Tuning a nanobody against a RelE/ParE family toxin

The starting design is a 126-residue nanobody modelled against a type II toxin-antitoxin system toxin of the RelE/ParE family, from Bacillota.

Target sequence: MNNSYNISLTKKAEKFIKKQNRDTQKRIIKAIIELPEGDVKKLKGMDEIYRLRVGDFRVLFEKNDKELMIIIVEIGNRGQIYK

Starting nanobody: QVQLVESGGGSVQAGGSLRLSCAASGNTSSIDAMGWFRQAPGKEREGVAALSIEYDVTYYADSVKGRFTVSLDNAKNTVYLQMNSLKPEDTALYYCAARVGLRDLGLLRPENYNYWGQGTQVTVSA

The two are predicted to dock like this:
């Protein structure tokens, strides 16, 4: 498994996912599993924080290439996450 | 405790197909993912295909996308790996693995799996 990242959900992110209907849970999880691929942008002014877009959802994550670690920090709708 | 029993390995010529099966028994209600891994002599074990049971999501190694399909029969607690268009580089000992607990979404990382089968050999000749 070359270059495969260890991907962890925070409790906050997990709770958000569990509140969604089944189809939405599948879409969000599938996009997360495929990280760091996908509609990803680095957030301006934030060190090692990225945003993954999944339809109307935004997934904030930290990526540590040295440790091959991704931590899903927060998930929300477009208006809830943009700061 | 979870026990995994693999079957379906064998020898085929390039371009052929094989279907691997992995039956899970024991405390299977706690399994949240199952996957297939392989190891060729002198190489590290690598993830091939996996399924998150909790979320019903599949993920594949790039080397097998479009050729292999992982699927689950919930009624039998059995995961399958349909292997089509086989190549000599697919030759390896194939392992079924199961994970209990949602620790990590890296479905193709072997260190995320708690239970392992004995392995079944797949040999693809030119």
């Amino acid at each position: 498994m070359n270059n495969s990242y260890n991907i962890s959900l925070t409790k906050k992110a997990e709770k958000f996912i569990k509140k969604q209907n089944r189809d939405t849970q599948k879409r969000i999880i599938k996009a997360i599993i495929e990280l760091p691929e996908g509609d990803v942008k680095k957030l301006k002014g934030m060190d090692e924080i990225y945003r993954l877009r999944v339809g109307d959802f935004r997934v904030l994550f930290e990526k540590n290439d040295k440790e091959l670690m991704i931590i899903i920090v927060e998930i929300g709708n477009r208006g809830q996450i943009y700061k | 405790q979870v026990q995994l029993v693999e079957s379906g390995g064998g020898s085929v010529q390039a371009g052929g197909s094989l279907r691997l099966s992995c039956a899970a028994s024991g405390n299977t209600s706690s399994i949240d993912a199952m996957g297939w891994f392989r190891q060729a002599p002198g190489k590290e074990r690598e993830g091939v295909a996996a399924l998150s049971i909790e979320y019903d999501v599949t993920y594949y190694a790039d080397s097998v996308k479009g050729r292999f399909t992982v699927s689950l029969d919930n009624a039998k607690n059995t995961v399958y790996l349909q292997m089509n268009s086989l190549k000599p580089e697919d030759t390896a000992l194939y392992y079924c693995a199961a994970r209990v607990g949602l620790r990590d979404l890296g479905l193709l990382r072997p260190e995320n799996y708690n239970y392992w089968g004995q392995g079944t050999q797949v040999t693809v000749s030119a």

Residues are numbered sequentially along each chain, not by an antibody scheme. All structures and binding outcomes here are computed predictions rather than measurements.

The nanobody sits on the toxin through CDR2 and CDR3. In CDR2, Glu54 and Asp56 form salt bridges with target Lys18 and Lys26, while Tyr55, Val57 and Tyr59 cover a helical surface that includes target Ile29 and Ile33. CDR3 runs beside the toxin's N-terminal strand, from target Asn6 to Leu9. Each round makes one substitution in the parent, meaning the best nanobody so far.

Round 1. Leu105Gln, in CDR3, gives a far poorer predicted binder. The parent's leucine lies against target Ile7, Leu9 and Ile32, and its backbone hydrogen-bonds to that of Ile7. The glutamine variant cannot be placed reliably on the toxin, probably because a polar amide suits this hydrophobic patch badly. Leucine stays.

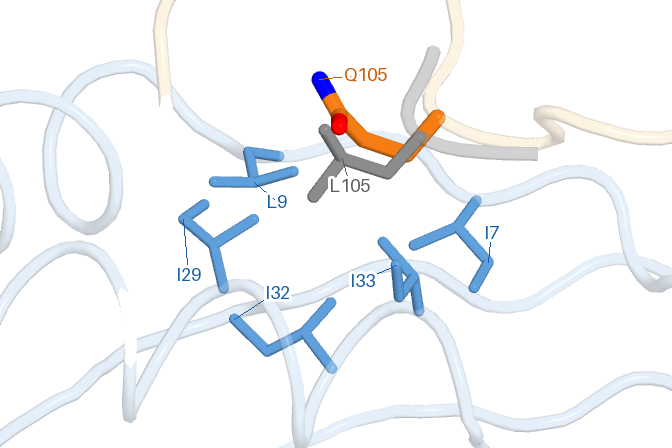
Leu105Gln beside target Ile7, Leu9, Ile29, Ile32 and Ile33, with the old side chain gray, the new one orange and target residues blue. These views use one predicted model apiece and draw its polar contacts as dashes; the text goes by what most predictions agree on, which may be fewer bonds.

Round 2. Arg109Pro, further along CDR3, leaves predicted affinity about the same. Arginine hydrogen-bonds to the backbone of target Ser4 and leans on Asn6, whereas proline simply rests against Ser4. New contacts from binder Leu105 to target Ile29 and from binder Glu111 to target Asn6 may compensate. The parent is kept.

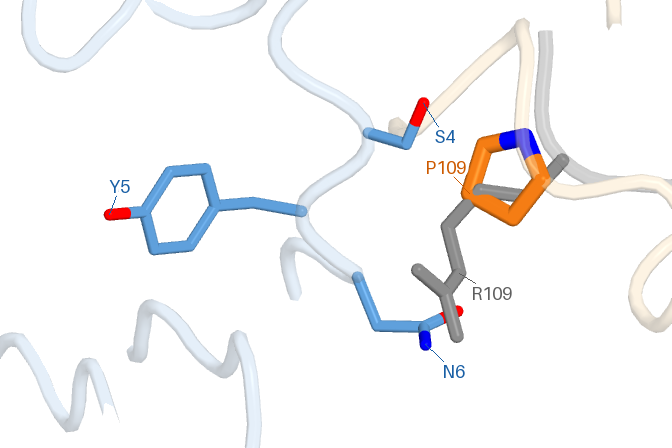
Arg109Pro with target Ser4, Tyr5 and Asn6.

Round 3. Asn112Lys, late in CDR3, makes no appreciable difference to predicted binding and is set aside. Both side chains only graze target Asn6, so the added charge has no evident partner. Contacts shift elsewhere without a net benefit.

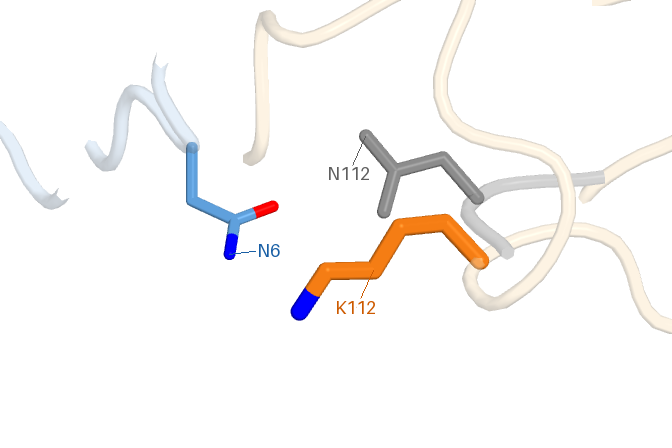
Asn112Lys with target Asn6.

Round 4. Asp104Asn, in CDR3, is predicted to bind more tightly and becomes the parent. Asparagine keeps the hydrogen bond to target Asn6 but gives up aspartate's other contacts with Asn6 and Ile7, while neighbouring binder Leu105 gains contact with target Ile29. A neutral amide may cost less to shield from water beside this uncharged stretch of strand than a carboxylate does.

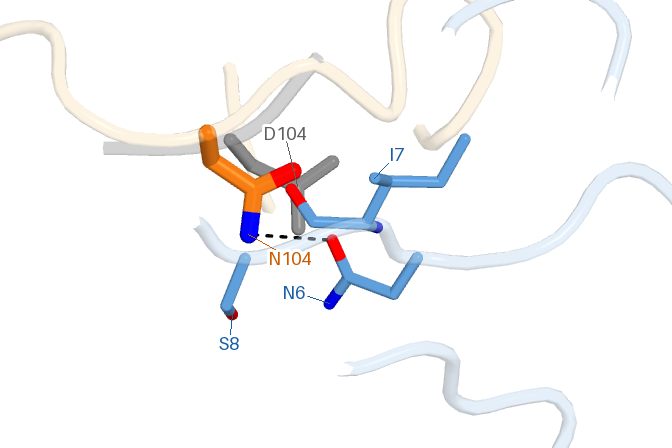
Asp104Asn with target Asn6, Ile7 and Ser8.

Round 5. With Asn112Thr, predicted affinity is essentially unchanged. In this parent Asn112 hydrogen-bonds to target Asn6, which threonine hardly reaches. Binder Arg103 meanwhile gains hydrogen bonding to the backbone of target Leu9, possibly offsetting the loss. Asparagine remains.

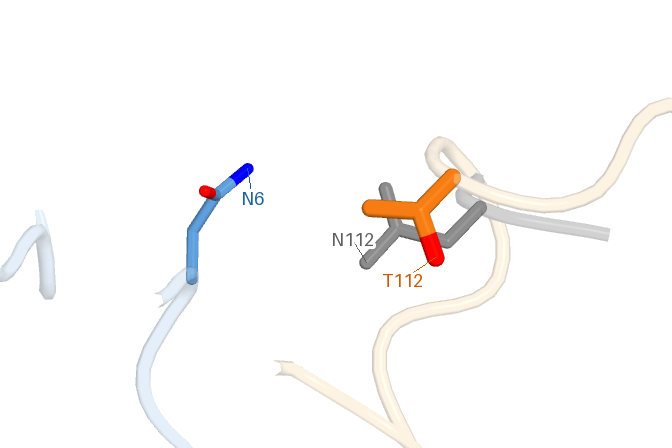
Asn112Thr with target Asn6.

Round 6. Asn104Thr is predicted to bind about as well as the parent and is not adopted. Threonine loses the hydrogen bond to target Asn6 and only brushes Asn6, Ile7 and Ser8. That both neutral residues perform alike suggests the earlier gain comes from removing aspartate's charge more than from any particular bond.

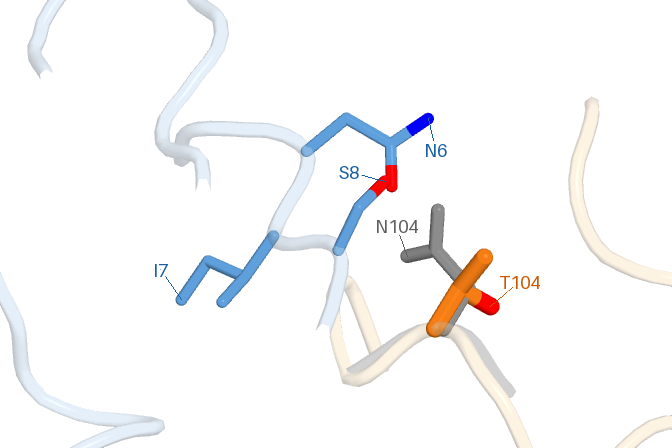
Asn104Thr with target Asn6, Ile7 and Ser8.

Round 7. Arg99Met, at the base of CDR3, yields a better predicted binder and is carried forward. Neither residue makes lasting contact with the toxin. Elsewhere, target Glu14 loses its contact with binder Arg103 and ends up near the like-charged binder Glu54, neither of which explains the gain. An indirect effect on the loop's shape is possible.

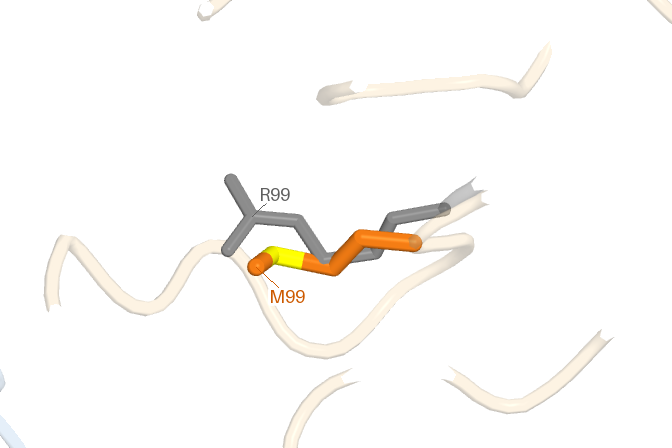
Arg99Met, with no target residue near enough to draw.

Round 8. Arg109Thr holds predicted affinity level, so arginine stays. The parent's arginine stretches along target Ser4, Tyr5 and Asn6, bonding to the Ser4 backbone. Threonine touches Ser4 and bonds to the Tyr5 backbone instead. Exposed backbone offers several polar partners here, which may let a short side chain serve as well as a long one.

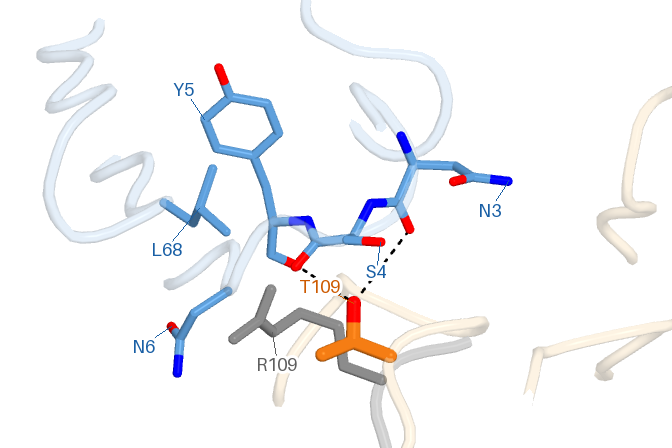
Arg109Thr with target Asn3, Ser4, Tyr5, Asn6 and Leu68.

Round 9. Leu107Met, in CDR3, is neither a better nor a poorer predicted binder. Both side chains sit against target Ile33, and flexible methionine apparently supplies much the same nonpolar surface as branched leucine. The parent keeps leucine.

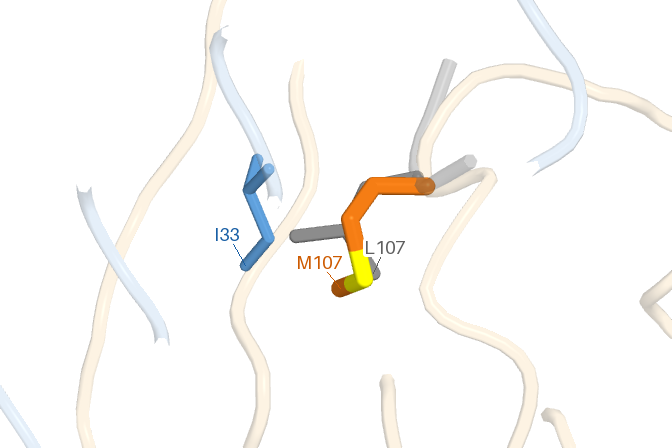
Leu107Met with target Ile33.

Round 10. With Asp32Lys, in CDR1, predicted affinity is higher, and this variant becomes the parent. Neither side chain engages the toxin steadily, but CDR3 contacts change. Binder Arg103 now lies against target Leu9 and pairs with its backbone, moving its charge from near target Lys18 to near Lys11. Binder Asn104 loses its hydrogen bonds to target Asn6 and Ile7. The charge reversal may therefore act by altering how CDR3 meets the strand.

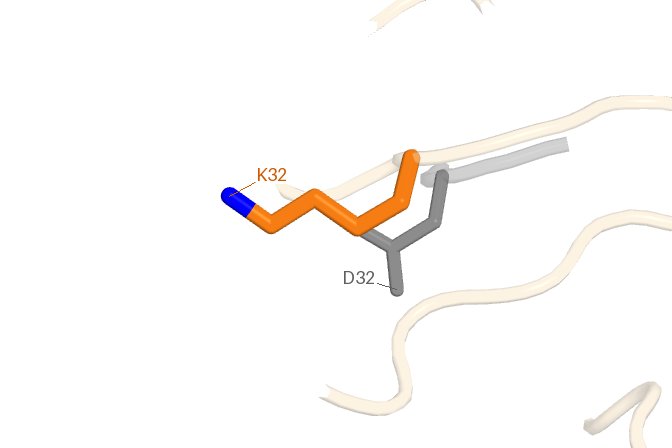
Asp32Lys, with no target residue near enough to draw.

Round 11. Arg109Tyr brings no real change in predicted affinity and is dropped. Arginine bonds to the backbone of target Asn3 and Ser4 and touches Asn6. Tyrosine keeps the Ser4 bond and spreads across Ser4, Tyr5 and Asn6, while binder Leu107 loses contact with target Ile33. Position 109 appears to accept very different chemistries.

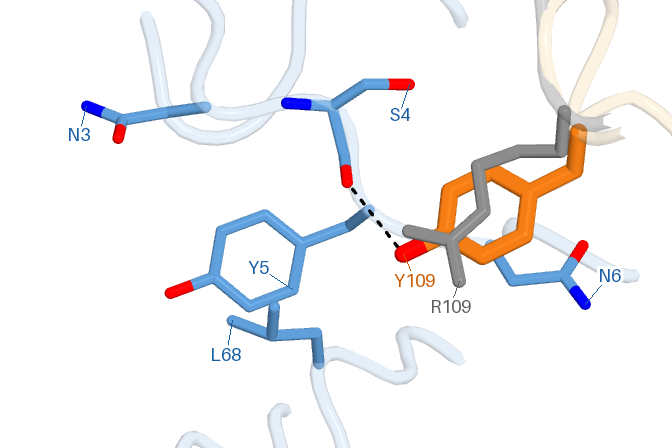
Arg109Tyr with target Asn3, Ser4, Tyr5, Asn6 and Leu68.

Round 12. Tyr55Trp, in CDR2, roughly matches the parent in predicted binding. Tyrosine rests on target Lys18 and Ile29, and the larger indole also reaches Glu14, Ile17 and Gln25. The site seems to have room for a bigger aromatic ring, but the wider coverage brings no computed advantage, and tyrosine is retained.

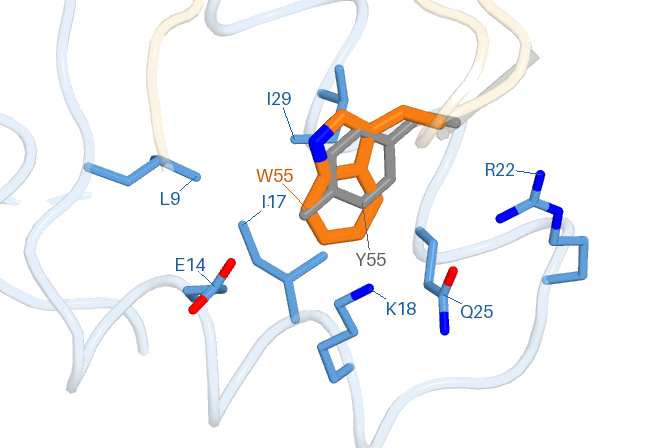
Tyr55Trp with target residues including Glu14, Ile17, Lys18, Gln25 and Ile29.

Round 13. Leu108His, in CDR3, leaves predicted affinity about where it is. Leucine's contact with target Asn3 gives way to a hydrogen bond from histidine to the backbone of target Tyr5. Binder Tyr59 also loses its hold on target Ile33 and Glu34, so gain and loss may cancel. The parent stands.

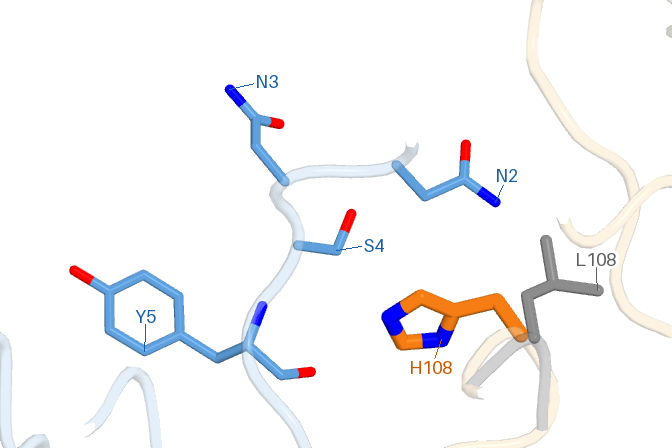
Leu108His with target Asn2, Asn3, Ser4 and Tyr5.

Round 14. Tyr55Arg is predicted to bind far more weakly and is discarded. Tyrosine covers target Lys18 and Ile29, but the arginine variant has no dependable modelled placement, so its contacts are unknown. Since tryptophan is tolerated, the likely problem is exchanging an aromatic ring for a positive charge beside both a hydrophobic residue and a lysine.

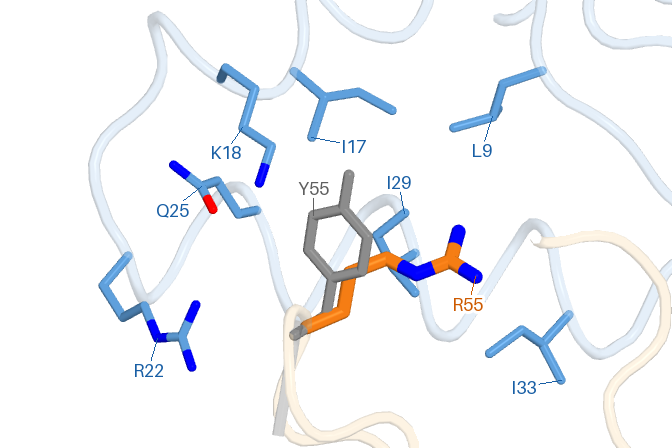
Tyr55Arg laid onto the parent's pose, with target residues including Ile17, Lys18, Arg22 and Ile29.

Round 15. For Leu108Tyr, predicted affinity is similar to the parent's, and leucine stays. Tyrosine lies against target Ser4 where leucine touches Asn3, and binder Thr58 gains a backbone hydrogen bond to target Lys30. The toxin's polar N-terminal loop seems to have little preference among the side chains tried here.

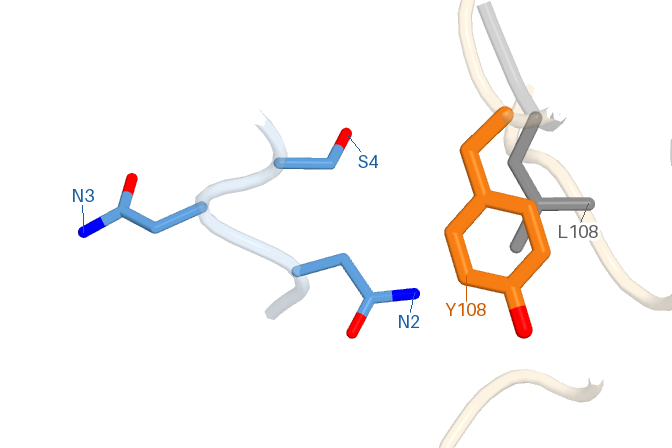
Leu108Tyr with target Asn2, Asn3 and Ser4.

Round 16. Asn112Gln makes a much poorer predicted binder and is not kept. The longer amide loses the hydrogen bond to target Asn6, and binder Gly106 loses its backbone pairing with target Ile7, although binder Asn104 and Arg109 gain contacts nearby. Threonine gives up the Asn6 bond without penalty in an earlier parent, so that loss alone is an unconvincing cause. Disturbed pairing along the strand is more plausible.

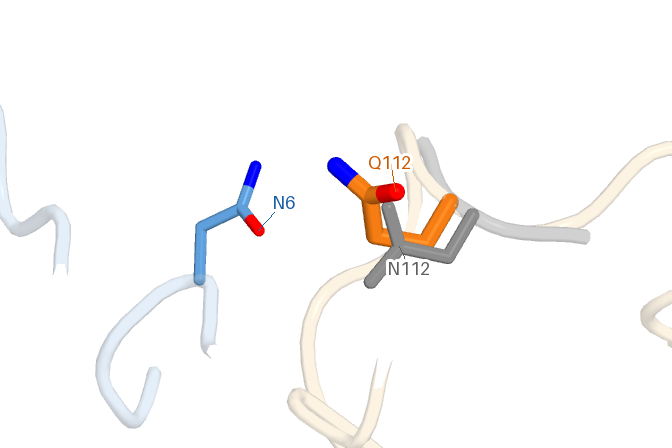
Asn112Gln with target Asn6.

Round 17. With Ile53His, in CDR2, predicted affinity is far lower, so isoleucine remains. Either residue makes only glancing contact with target Arg22. Binder Leu107 loses target Ile33 and binder Thr58 gains a backbone bond to target Lys30, but each change also occurs in a neutral round. The contacts do not explain this drop; isoleucine may support the nanobody's own loop structure.

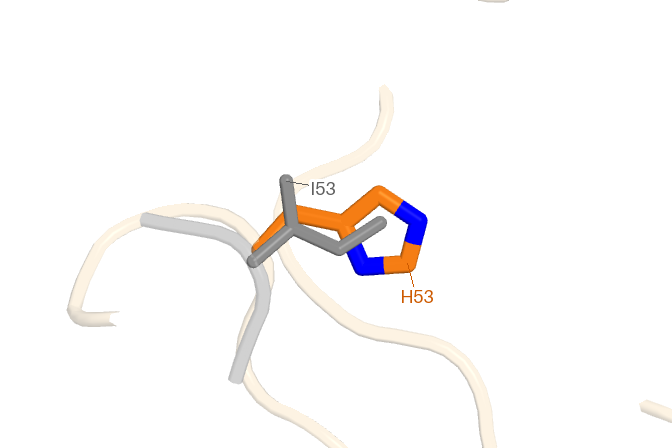
Ile53His, with no target residue near enough to draw.

Round 18. Arg103Gly, in CDR3, is predicted to bind more weakly, and the parent is retained. Arginine pairs with the backbone of target Leu9, lies along Leu9, Lys11 and Glu14, and forms a salt bridge with Glu14, despite the nearby positive charge of Lys11. Glycine maintains none of these contacts. Removing the side chain probably both costs its direct interactions and loosens the backbone.

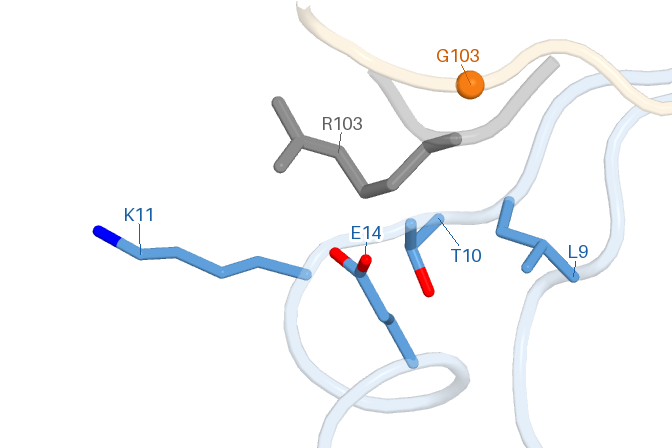
Arg103Gly with target Leu9, Thr10, Lys11 and Glu14.

The best design overall is the parent from round 10, Asp32Lys+Arg99Met+Asp104Asn. It is predicted to bind far more tightly than the starting nanobody, and its interface is modelled with confidence.

Final nanobody: QVQLVESGGGSVQAGGSLRLSCAASGNTSSIKAMGWFRQAPGKEREGVAALSIEYDVTYYADSVKGRFTVSLDNAKNTVYLQMNSLKPEDTALYYCAAMVGLRNLGLLRPENYNYWGQGTQVTVSA

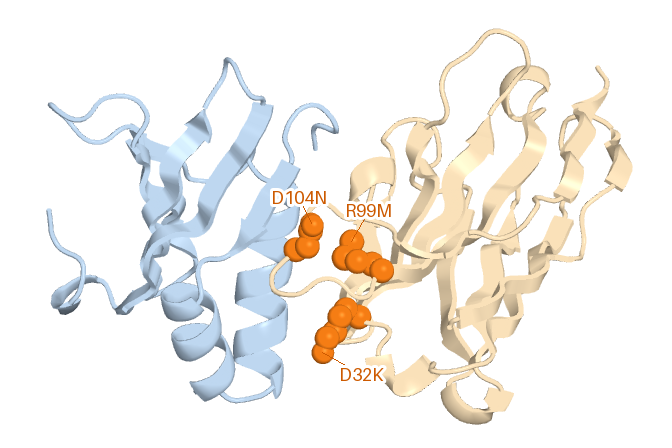
The whole final complex, with the target pale blue, the binder pale orange and side chains that differ from the start as orange spheres.

The predictions favor a binder that pairs with the toxin's N-terminal strand while covering the hydrophobic helix surface beside it. In CDR3, the backbones of Arg103, Leu105 and Gly106 provide that pairing with target Leu9 and Ile7. Binder position 105 favors a hydrophobic side chain, with leucine nestled among target Ile7, Leu9, Ile29, Ile32 and Ile33. Arginine at 103 reaches target Glu14, and either leucine or methionine at 107 covers target Ile33. In CDR2, position 55 favors an aromatic ring. Binder Glu54 and Asp56 supply salt bridges, and Val57 and Tyr59 add helix contacts, though no round tests these positions.

The models also prefer a neutral polar residue at binder position 104 and, away from direct contact, methionine at 99 and lysine at 32. Positions 108 and 109 tolerate variety without predicted gain. The changes to avoid are a polar amide at 105, a positive charge at 55, glycine at 103, histidine at 53 and glutamine at 112.